# Fitting an antibody to phage protein GP46

A lone tryptophan is the only aromatic residue in this site on phage protein GP46 from Methyloversatilis. It lies on a strand, within a surface that also takes in neighbouring strands, short loops and part of a helix. The binder was an antibody Fv, numbered here sequentially along each chain.

Target sequence: MQPRIDPATGQYDGTRIGHLGNAVWLRIMTPLGSWWARPDVGSRLHELQRQKSLPRVASLAEQYARQALADLVSSGRAQSVAATATLNAGRLDLNVTVIDGTGRAWSYPFTQVLH

Starting heavy-chain and light-chain sequences: VH: DVQLQESGPSLVKPSQTLSLTCSVTGDIDDRSLLSWIRKFPGNRLEYMGYVASEGILYYNPSLKSRISITRDTSKNQYYLDLNSVTTEDTATYYCANGAFVYWGQGTLVTVSA VL: DIVLTQSPATLSVTPGNSVSLSCRASQSVDKALHWYQQKSHESPRLLIKFTNRLESGIPSRFSGSGSGTDFTLSINSVETEDFGMYFCQQSLQQPMTFGGGTKLEIK

Predicted complex (target, then binder):
Amino acid sequence: MQPRIDPATGQYDGTRIGHLGNAVWLRIMTPLGSWWARPDVGSRLHELQRQKSLPRVASLAEQYARQALADLVSSGRAQSVAATATLNAGRLDLNVTVIDGTGRAWSYPFTQVLH
Amino acid sequence: DVQLQESGPSLVKPSQTLSLTCSVTGDIDDRSLLSWIRKFPGNRLEYMGYVASEGILYYNPSLKSRISITRDTSKNQYYLDLNSVTTEDTATYYCANGAFVYWGQGTLVTVSA
Amino acid sequence: DIVLTQSPATLSVTPGNSVSLSCRASQSVDKALHWYQQKSHESPRLLIKFTNRLESGIPSRFSGSGSGTDFTLSINSVETEDFGMYFCQQSLQQPMTFGGGTKLEIK
């Protein structure tokens, strides 16, 4: 059981962690290929920064988020993952929902993923 | 141990709303989701959606305009509403926990004039 | 939606013999493929999760294999209590979907 970390701040919260918040945060926020020890970890979300005016930017963000999290499902650490992106006045916000291996749902917001 | 039981009408007329209750006995984690699944005549299973804590909710897009799944944590009850039913909604309806380890016994709902 | 195709639709077997049931996905589901048994007048029962992880309380004569798009449930030495319907289900992509089922019946 991992120590609990607040997924919004990354801070240890003193309880035993029963969710995948740290793994989700790492995969969403790390640019894919940028981590020399693990170039396979990360997302393509940074590629959308120049494309944030595209009509499909929200659906692309959802796709890239799902791709970044796919190994959590294939490894059996999560039962499923889902990503929902919303575009508000040029801001892209992302919400990741994870159903963990015990059938519990966790929600992880990422505000201003593209600004 | 956790036990689930579906209840509600066995017969619904077309165009009406099908309303079912899943009653849960035992301790259930606030984050545990409750899913609704239905089995049509001919053994086809369809995942309908789930509800969990704090607005965590999913509806199958095939049902999105017609389905509502809600919970009452004080009663340890979960509700399925499916509006504008047709005879094609005739099925056995199940509730299940998020790990799909615990299932209710199922309740047959027939949609008929 | 990811379509799961189970074959055969019906499988007749004499108790004591071994069988294999197939589930094929329309696109890769990695290892997120699960198996259920449903006997007459009962609710589905989870047998195997994540391709090959046996659920607690399920007899070891059940096993699973595969990955990607091609999956198999195997039952070694079928017992009379094993007859019924078997369904595969994927959890990789919403909506979660089920296969059409394989009926295992006595020969």

All structures and binding outcomes below came from computation, and none was measured. Each variant was built on the best design so far, the incumbent, and compared with it.

At the start, the heavy chain lay against target Ile99 and the stretch from Gly103 to Ser107, which includes that tryptophan, Trp106. The light chain met target Val73 to Gly76 at the helix end, and Gln79 beyond it.

## Heavy-chain S32F and G55R, light-chain M96L

Heavy-chain Ser32 (CDR-H1) grazed target Gly103 and Arg104, while Gly55 (CDR-H2) had no lasting contact. Light-chain Met96 (CDR-L3) brushed target Gln79, Ser80 and Ile99. Predicted binding strength for this variant was far higher than for the starting design, and it became the incumbent.

Phe32 made no consistent contact, Arg55 just reached target Asn95, and Leu96 brushed target Ser80. Heavy-chain Leu33 lost its backbone hydrogen bond to target Gly103. These contacts do not explain the gain, and no single mutation can be credited.

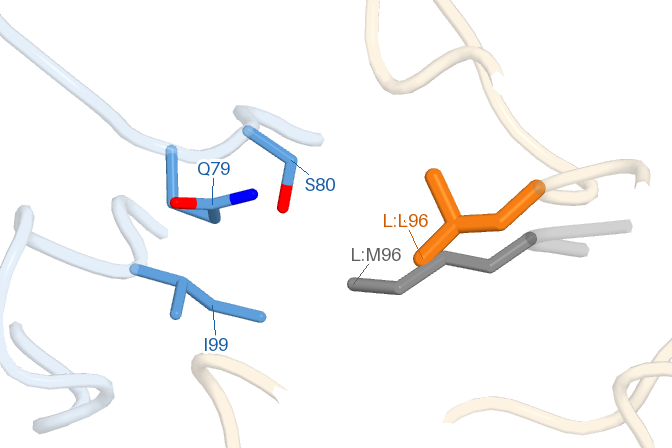
Light-chain M96L near target Gln79, Ser80 and Ile99, with the old side chain gray, the new one orange and target residues blue. In every panel, a dashed line is a polar contact in that particular model; the discussion ignores those that don't recur across predictions.

## Heavy-chain D29E and L33F, light-chain F50L

In CDR-H1, Asp29 formed a salt bridge with target Arg104, and Leu33 rested on target Ile99 and Ala105. Light-chain Phe50 (CDR-L2) covered target Gly76. The modelled variant engaged the target far less strongly than the incumbent did and was dropped.

No reliable pose emerged. Glutamate keeps the charge but extends it, and both hydrophobic swaps alter shape, so any of the three could have spoiled the fit.

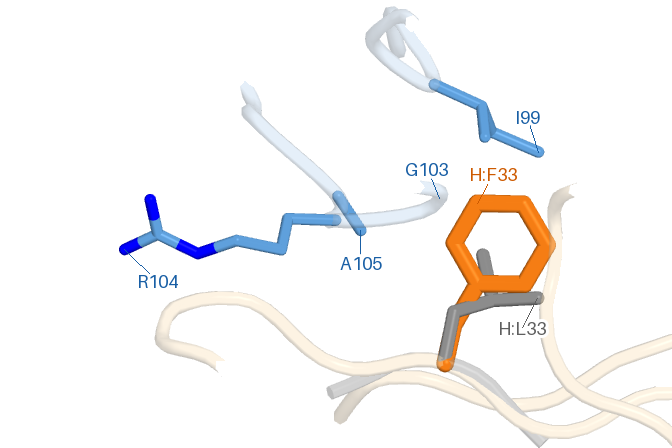
Heavy-chain L33F, overlaid on the earlier pose, with target Ile99, Gly103, Arg104 and Ala105.

## Heavy-chain R31I, light-chain F50I

Heavy-chain Arg31 (CDR-H1) lay against target Arg104 and Trp106, despite sharing the former's charge. Both its backbone and its side chain hydrogen-bonded to the backbone of target Ala105. Light-chain Phe50 covered target Gly76. Relative to the incumbent, this pair was predicted to bind far worse and was discarded.

The binder's placement became uncertain. Isoleucine offers neither arginine's side-chain hydrogen bond nor phenylalanine's flat face, and either loss might have mattered.

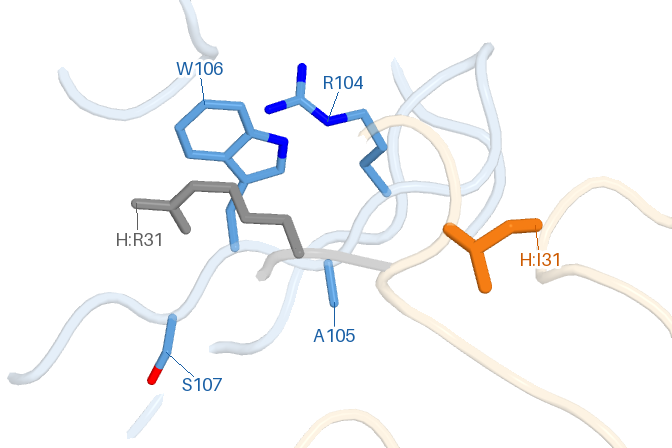
Heavy-chain R31I, overlaid on the earlier pose, beside target Arg104 to Ser107.

## Heavy-chain I56L, light-chain S91N and L96M

Heavy-chain Ile56 (CDR-H2) sat against target Ala105 and Ser107. In CDR-L3, Ser91 hydrogen-bonded to the backbone of target Gln79, and Leu96 skimmed target Ser80. These mutations made the computed interaction weaker than the incumbent's and were not kept.

All three replacements reproduced the old contacts, leaving the decline unexplained. L96M undid an earlier mutation, but its companions obscured its effect.

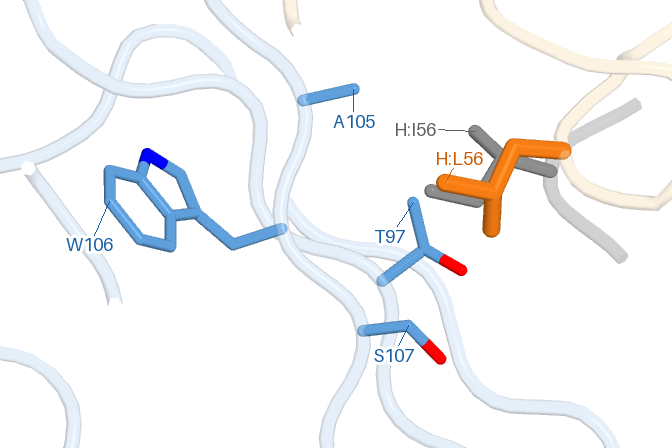
Heavy-chain I56L with target Thr97, Ala105, Trp106 and Ser107.

## Heavy-chain R31W and A99T

Arg31 held the target strand from Arg104 to Trp106, while Ala99 (CDR-H3) lightly touched the target loop from Gly101 to Gly103. Predicted binding strength seemed far lower than for the incumbent, which stayed.

The complex could not be placed with confidence. A rigid indole may fit poorly where a flexible arginine lay, or branched threonine may crowd the loop.

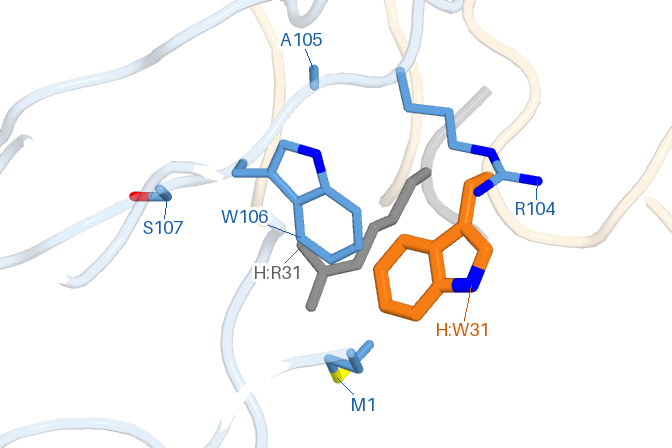
Heavy-chain R31W with target Arg104 to Ser107 and Met1.

## Heavy-chain A52V, light-chain R53S

Heavy-chain Ala52 (CDR-H2) just reached target Ala105, and light-chain Arg53 (CDR-L2) hydrogen-bonded to the backbone of target Ser75. In the model, the variant engaged the target about as strongly as the incumbent did, and it was not adopted.

Val52 settled against target Ala105 while heavy-chain Ile56 lost that packing, and heavy-chain Tyr50 gained target Ala82. Ser53 made no lasting contact. Either the Arg53 bond was worth little or the repacking offset its loss.

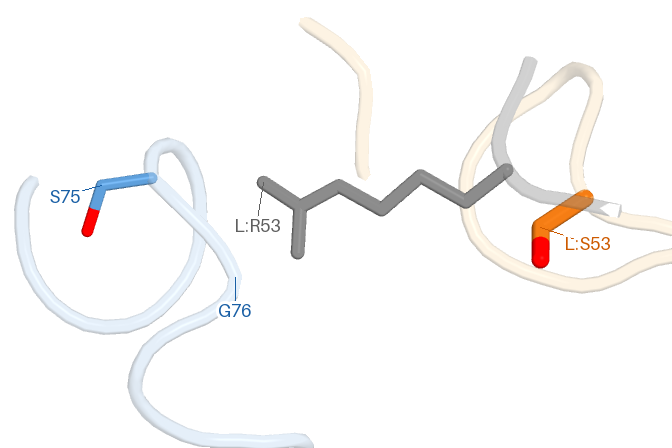
Light-chain R53S beside target Ser75 and Gly76.

## Heavy-chain L33I and G98N, light-chain A32G

Heavy-chain Leu33 rested on target Ile99 and Ala105, and Gly98 (CDR-H3) skimmed target Gln79, Ile99 and Gly103. Light-chain Ala32 (CDR-L1) grazed target Val73. Relative to the incumbent, the trio was expected to bind far worse and was set aside.

No dependable pose was found. Asparagine may have needed room that glycine left free, though the shifted branch at Ile33 or the added flexibility at Gly32 could also be responsible.

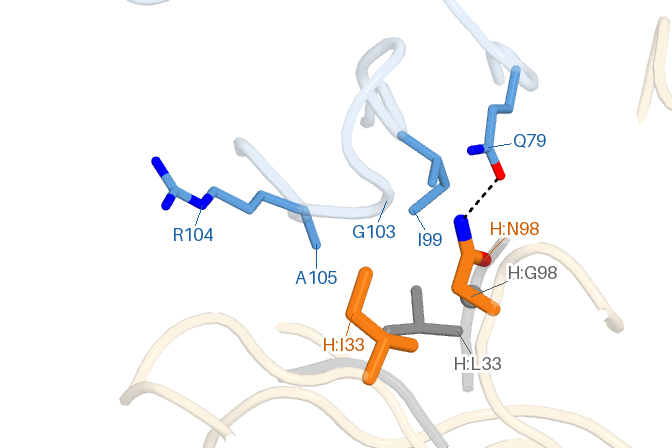
Heavy-chain L33I and G98N with target Gln79, Ile99 and Gly103 to Ala105.

## Heavy-chain N97P, light-chain K31N

Heavy-chain Asn97 (CDR-H3) made only glancing contact with target Thr102, as did light-chain Lys31 (CDR-L1) with target Ser74. The pair made the predicted interaction far weaker, so the incumbent stood.

The binding arrangement was unresolved. Proline restricts the backbone and removes its amide hydrogen, which could have distorted CDR-H3, but K31N cannot be excluded.

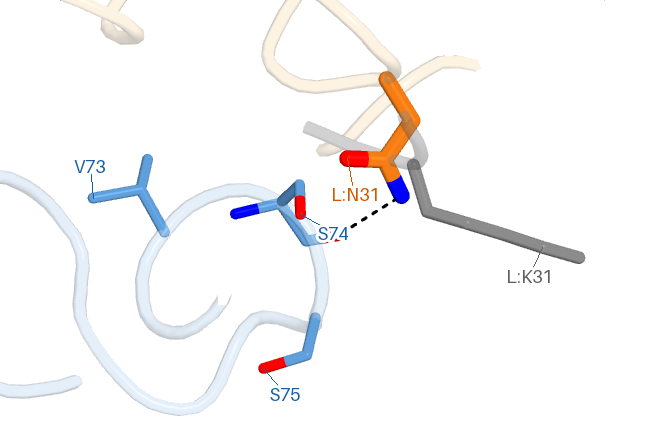
Light-chain K31N near target Val73, Ser74 and Ser75.

## Heavy-chain Y50R

Tyr50 (CDR-H2) leaned on target Ile99. Computed binding strength for the Y50R variant was far lower than for the incumbent, and tyrosine stayed.

This mutation alone left no trustworthy pose. The likely reason is that a flexible, charged side chain is a poor substitute for a ring against a hydrophobic isoleucine.

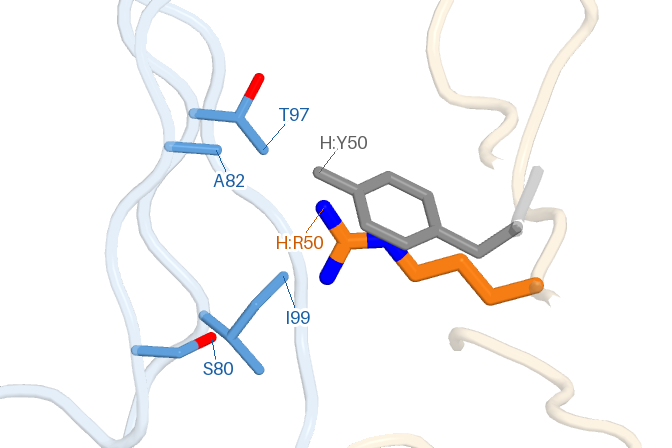
Heavy-chain Y50R with target Ser80, Ala82, Thr97 and Ile99.

## Heavy-chain A99D, light-chain L92K

Heavy-chain Ala99 bordered the target loop from Gly101 to Gly103, and light-chain Leu92 (CDR-L3) lay against target Val73. The variant was predicted to engage the target far less strongly than the incumbent did and went no further.

Its pose was uncertain. Both mutations put charge in place of a nonpolar side chain, and shedding water there without an opposite charge to meet would probably be costly.

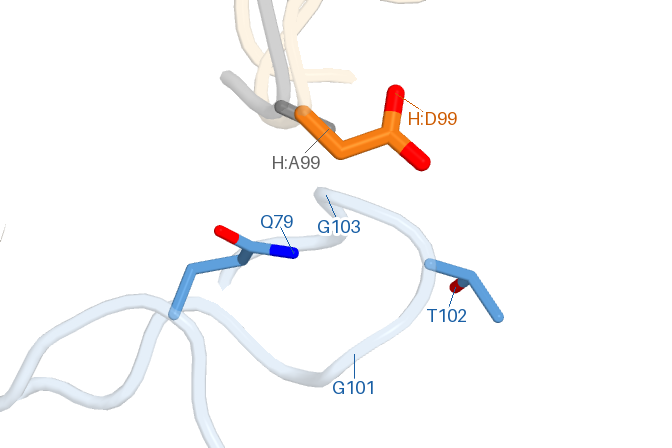
Heavy-chain A99D with target Gln79 and Gly101 to Gly103.

## Heavy-chain D29L, Y50H and A52P

Asp29 paired with target Arg104, Tyr50 leaned on target Ile99, and Ala52 grazed target Ala105. Relative to the incumbent, the combination was predicted to bind worse and was dropped.

Leu29 only brushed target Arg104, His50 skimmed target Ala82 and Ile99, and Pro52 still grazed target Ala105. Nearby, heavy-chain Asp30 gained a backbone hydrogen bond to target Arg104. Arg31 traded its side-chain bond to target Ala105 for packing, and Ile56 moved from target Ala105 and Ser107 to Asn95. The new contacts apparently did not repay the lost salt bridge and looser cover of target Ile99.

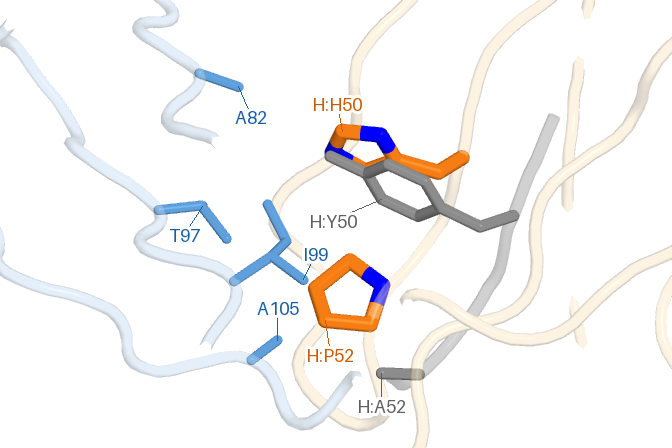
Heavy-chain Y50H and A52P with target Ala82, Thr97, Ile99 and Ala105.

## Heavy-chain R31I and L33Y, light-chain K31L

Heavy-chain Arg31 and Leu33 both met target Ala105, with Leu33 also against target Ile99. Light-chain Lys31 grazed target Ser74. These mutations made the modelled interaction far weaker than the incumbent's, and none was retained.

No convincing pose resulted. Tyrosine may have been too large for leucine's space, although R31I had already appeared in another variant that lost its pose.

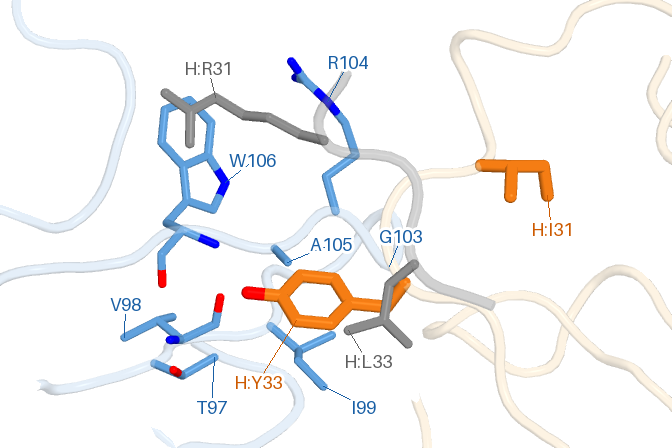
Heavy-chain L33Y and R31I, overlaid on the earlier pose, with target Thr97 to Ile99 and Gly103 to Trp106.

## Heavy-chain R31W, light-chain F50N

Heavy-chain Arg31 lay along target Arg104 and Trp106, and light-chain Phe50 covered target Gly76. Predicted binding strength was far below that of the incumbent, which remained in place.

The pose was again unreliable. Small, polar asparagine would cover a glycine less well than a ring does, but its effect could not be separated from that of R31W.

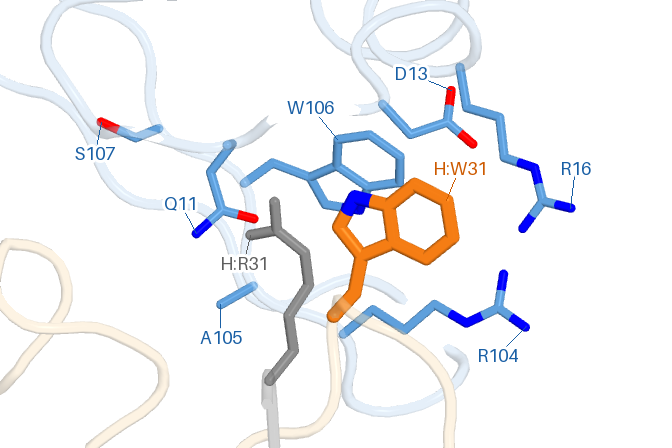
Heavy-chain R31W with target Arg104 to Ser107, Gln11, Asp13 and Arg16.

## Light-chain D30R and Q94M

Asp30 (CDR-L1) lay against target Ser74 and hydrogen-bonded to it. Gln94 (CDR-L3) brushed target Ser80 and Val81. The modelled variant engaged the target more strongly than the incumbent did and took its place.

Arg30 kept the packing without the hydrogen bond, while Met94 extended its light contacts to target Ala82 and Ile99. Methionine plausibly suited that nonpolar patch. Arginine may also have suited nearby target Asp71 better than aspartate did, though no salt bridge appeared. Neither mutation was tested alone.

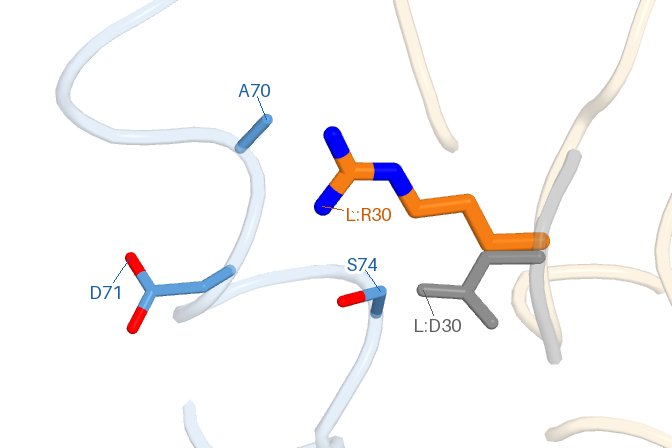
Light-chain D30R with target Ala70, Asp71 and Ser74.

## Light-chain F50W and L92W

Phe50 covered target Gly76, and Leu92 lay against target Val73. Relative to the incumbent, the double tryptophan variant was predicted to bind far worse and was discarded.

Yet Trp50 spread over target Val73, Gly76 and Gln79, and Trp92 over target Ala70 and Val73. The wider contact does not account for the decline. Perhaps the bulky rings strained the fit around the helix end.

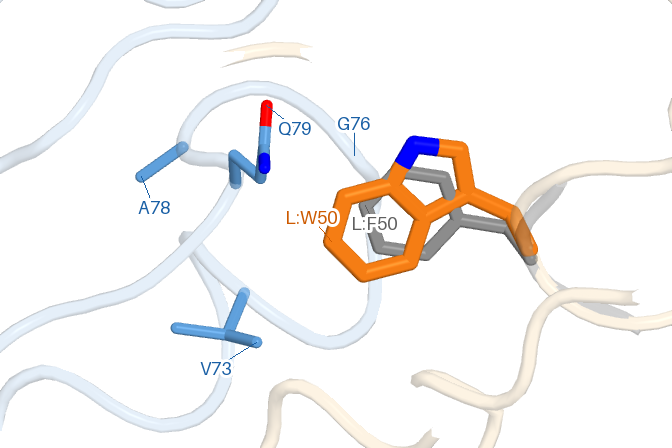
Light-chain F50W, with the old binder overlaid on the new pose, beside target Val73, Gly76, Ala78 and Gln79.

## Heavy-chain Y50T

Tyr50 still leaned on target Ile99. Y50T made the predicted interaction far weaker than the incumbent's and was not kept.

The binder had no well-defined placement, probably because threonine was too short to cover the isoleucine. With the arginine and histidine variants, this suggested a need for a full-sized aromatic side chain.

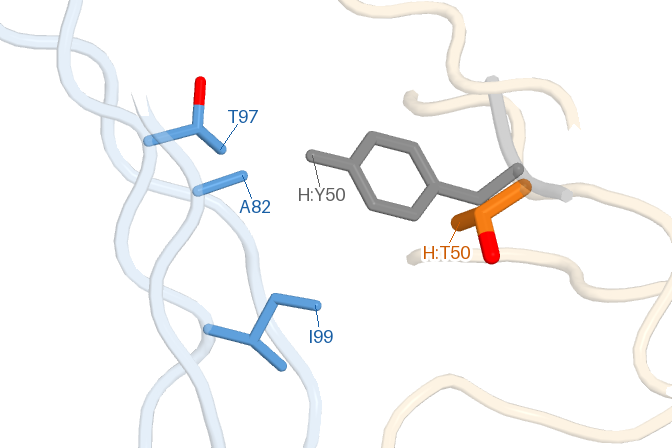
Heavy-chain Y50T with target Ala82, Thr97 and Ile99.

## Heavy-chain R31L

Arg31 combined packing on target Arg104 and Trp106 with hydrogen bonding to target Ala105. Computed binding strength for the R31L variant seemed lower than for the incumbent, so arginine stayed.

Leu31 preserved the packing and the backbone-to-backbone bond, and light-chain Arg30 gained a hydrogen bond to target Ser74. The side-chain bond to target Ala105 disappeared, however. It was apparently worth more than relief from the neighbouring positive charge.

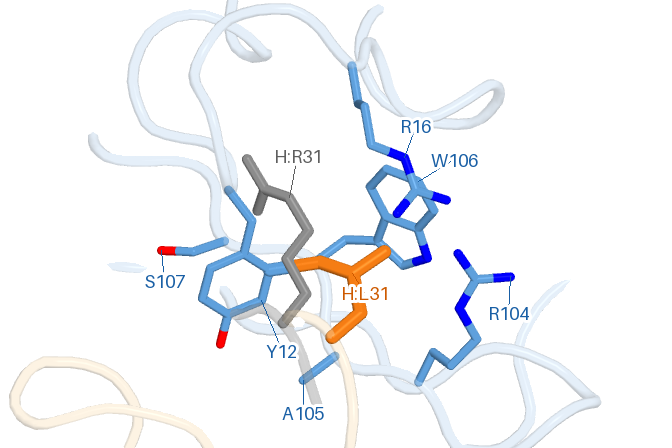
Heavy-chain R31L with target Arg104 to Ser107, Tyr12 and Arg16.

## Heavy-chain F100L

Phe100 (CDR-H3) had no lasting contact with the target. The F100L variant was predicted to engage the target more strongly than the incumbent did, and it was carried forward.

Leu100 also stayed clear of the target, but its neighbour, heavy-chain Ala99, now pressed against target Gln79. The smaller side chain may have let the loop settle closer.

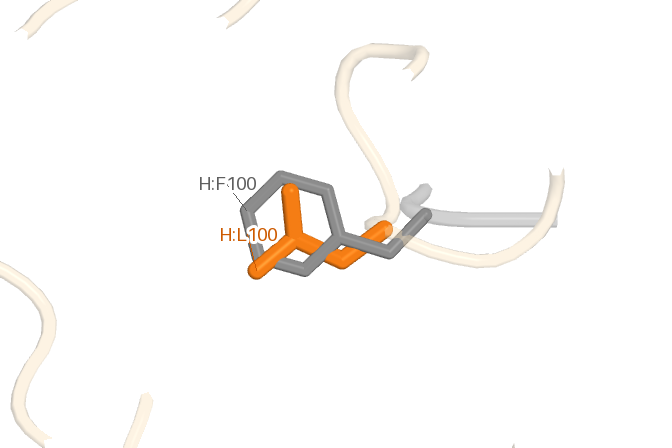
Heavy-chain F100L, with no target residue near enough to be drawn.

## The resulting design

The best design combined heavy-chain S32F, G55R and F100L with light-chain D30R, Q94M and M96L. It was predicted to bind far better than the starting design, with moderate confidence in the modelled interface.

Final sequences: VH: DVQLQESGPSLVKPSQTLSLTCSVTGDIDDRFLLSWIRKFPGNRLEYMGYVASERILYYNPSLKSRISITRDTSKNQYYLDLNSVTTEDTATYYCANGALVYWGQGTLVTVSA VL: DIVLTQSPATLSVTPGNSVSLSCRASQSVRKALHWYQQKSHESPRLLIKFTNRLESGIPSRFSGSGSGTDFTLSINSVETEDFGMYFCQQSLQMPLTFGGGTKLEIK

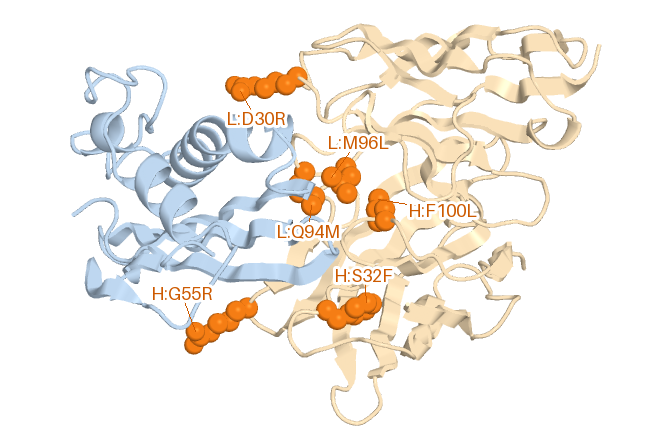
The final complex, with the target pale blue, the binder pale orange and side chains that differ from the start as orange spheres.

## What GP46 wants from a binder

The predictions favor heavy-chain Tyr50 against target Ile99, and heavy-chain Arg31 lying along target Arg104 and Trp106 while hydrogen-bonding to Ala105. Single mutations supported both choices. Combined mutations pointed less firmly to keeping heavy-chain Asp29 for its salt bridge to target Arg104, and the medium-sized hydrophobes Leu33 and Ile56 against the target's strands.

On the light chain, the favored arrangement placed Phe50 over target Gly76 and Gln79, Leu92 against target Ala70 and Val73, and Ser91 bonded to the target Gln79 backbone. Arg30 against target Ala70 and Ser74 and Met94 against target Ala82 were favored as a pair, while Arg53 seemed more negotiable.

In CDR-H3, the models favor keeping Gly98 and Ala99 small and using leucine at position 100, away from the target. They argue against charges on the nonpolar contacts, paired tryptophans at the helix end and, tentatively, proline in CDR-H3. A close fit appeared to matter more than added bulk.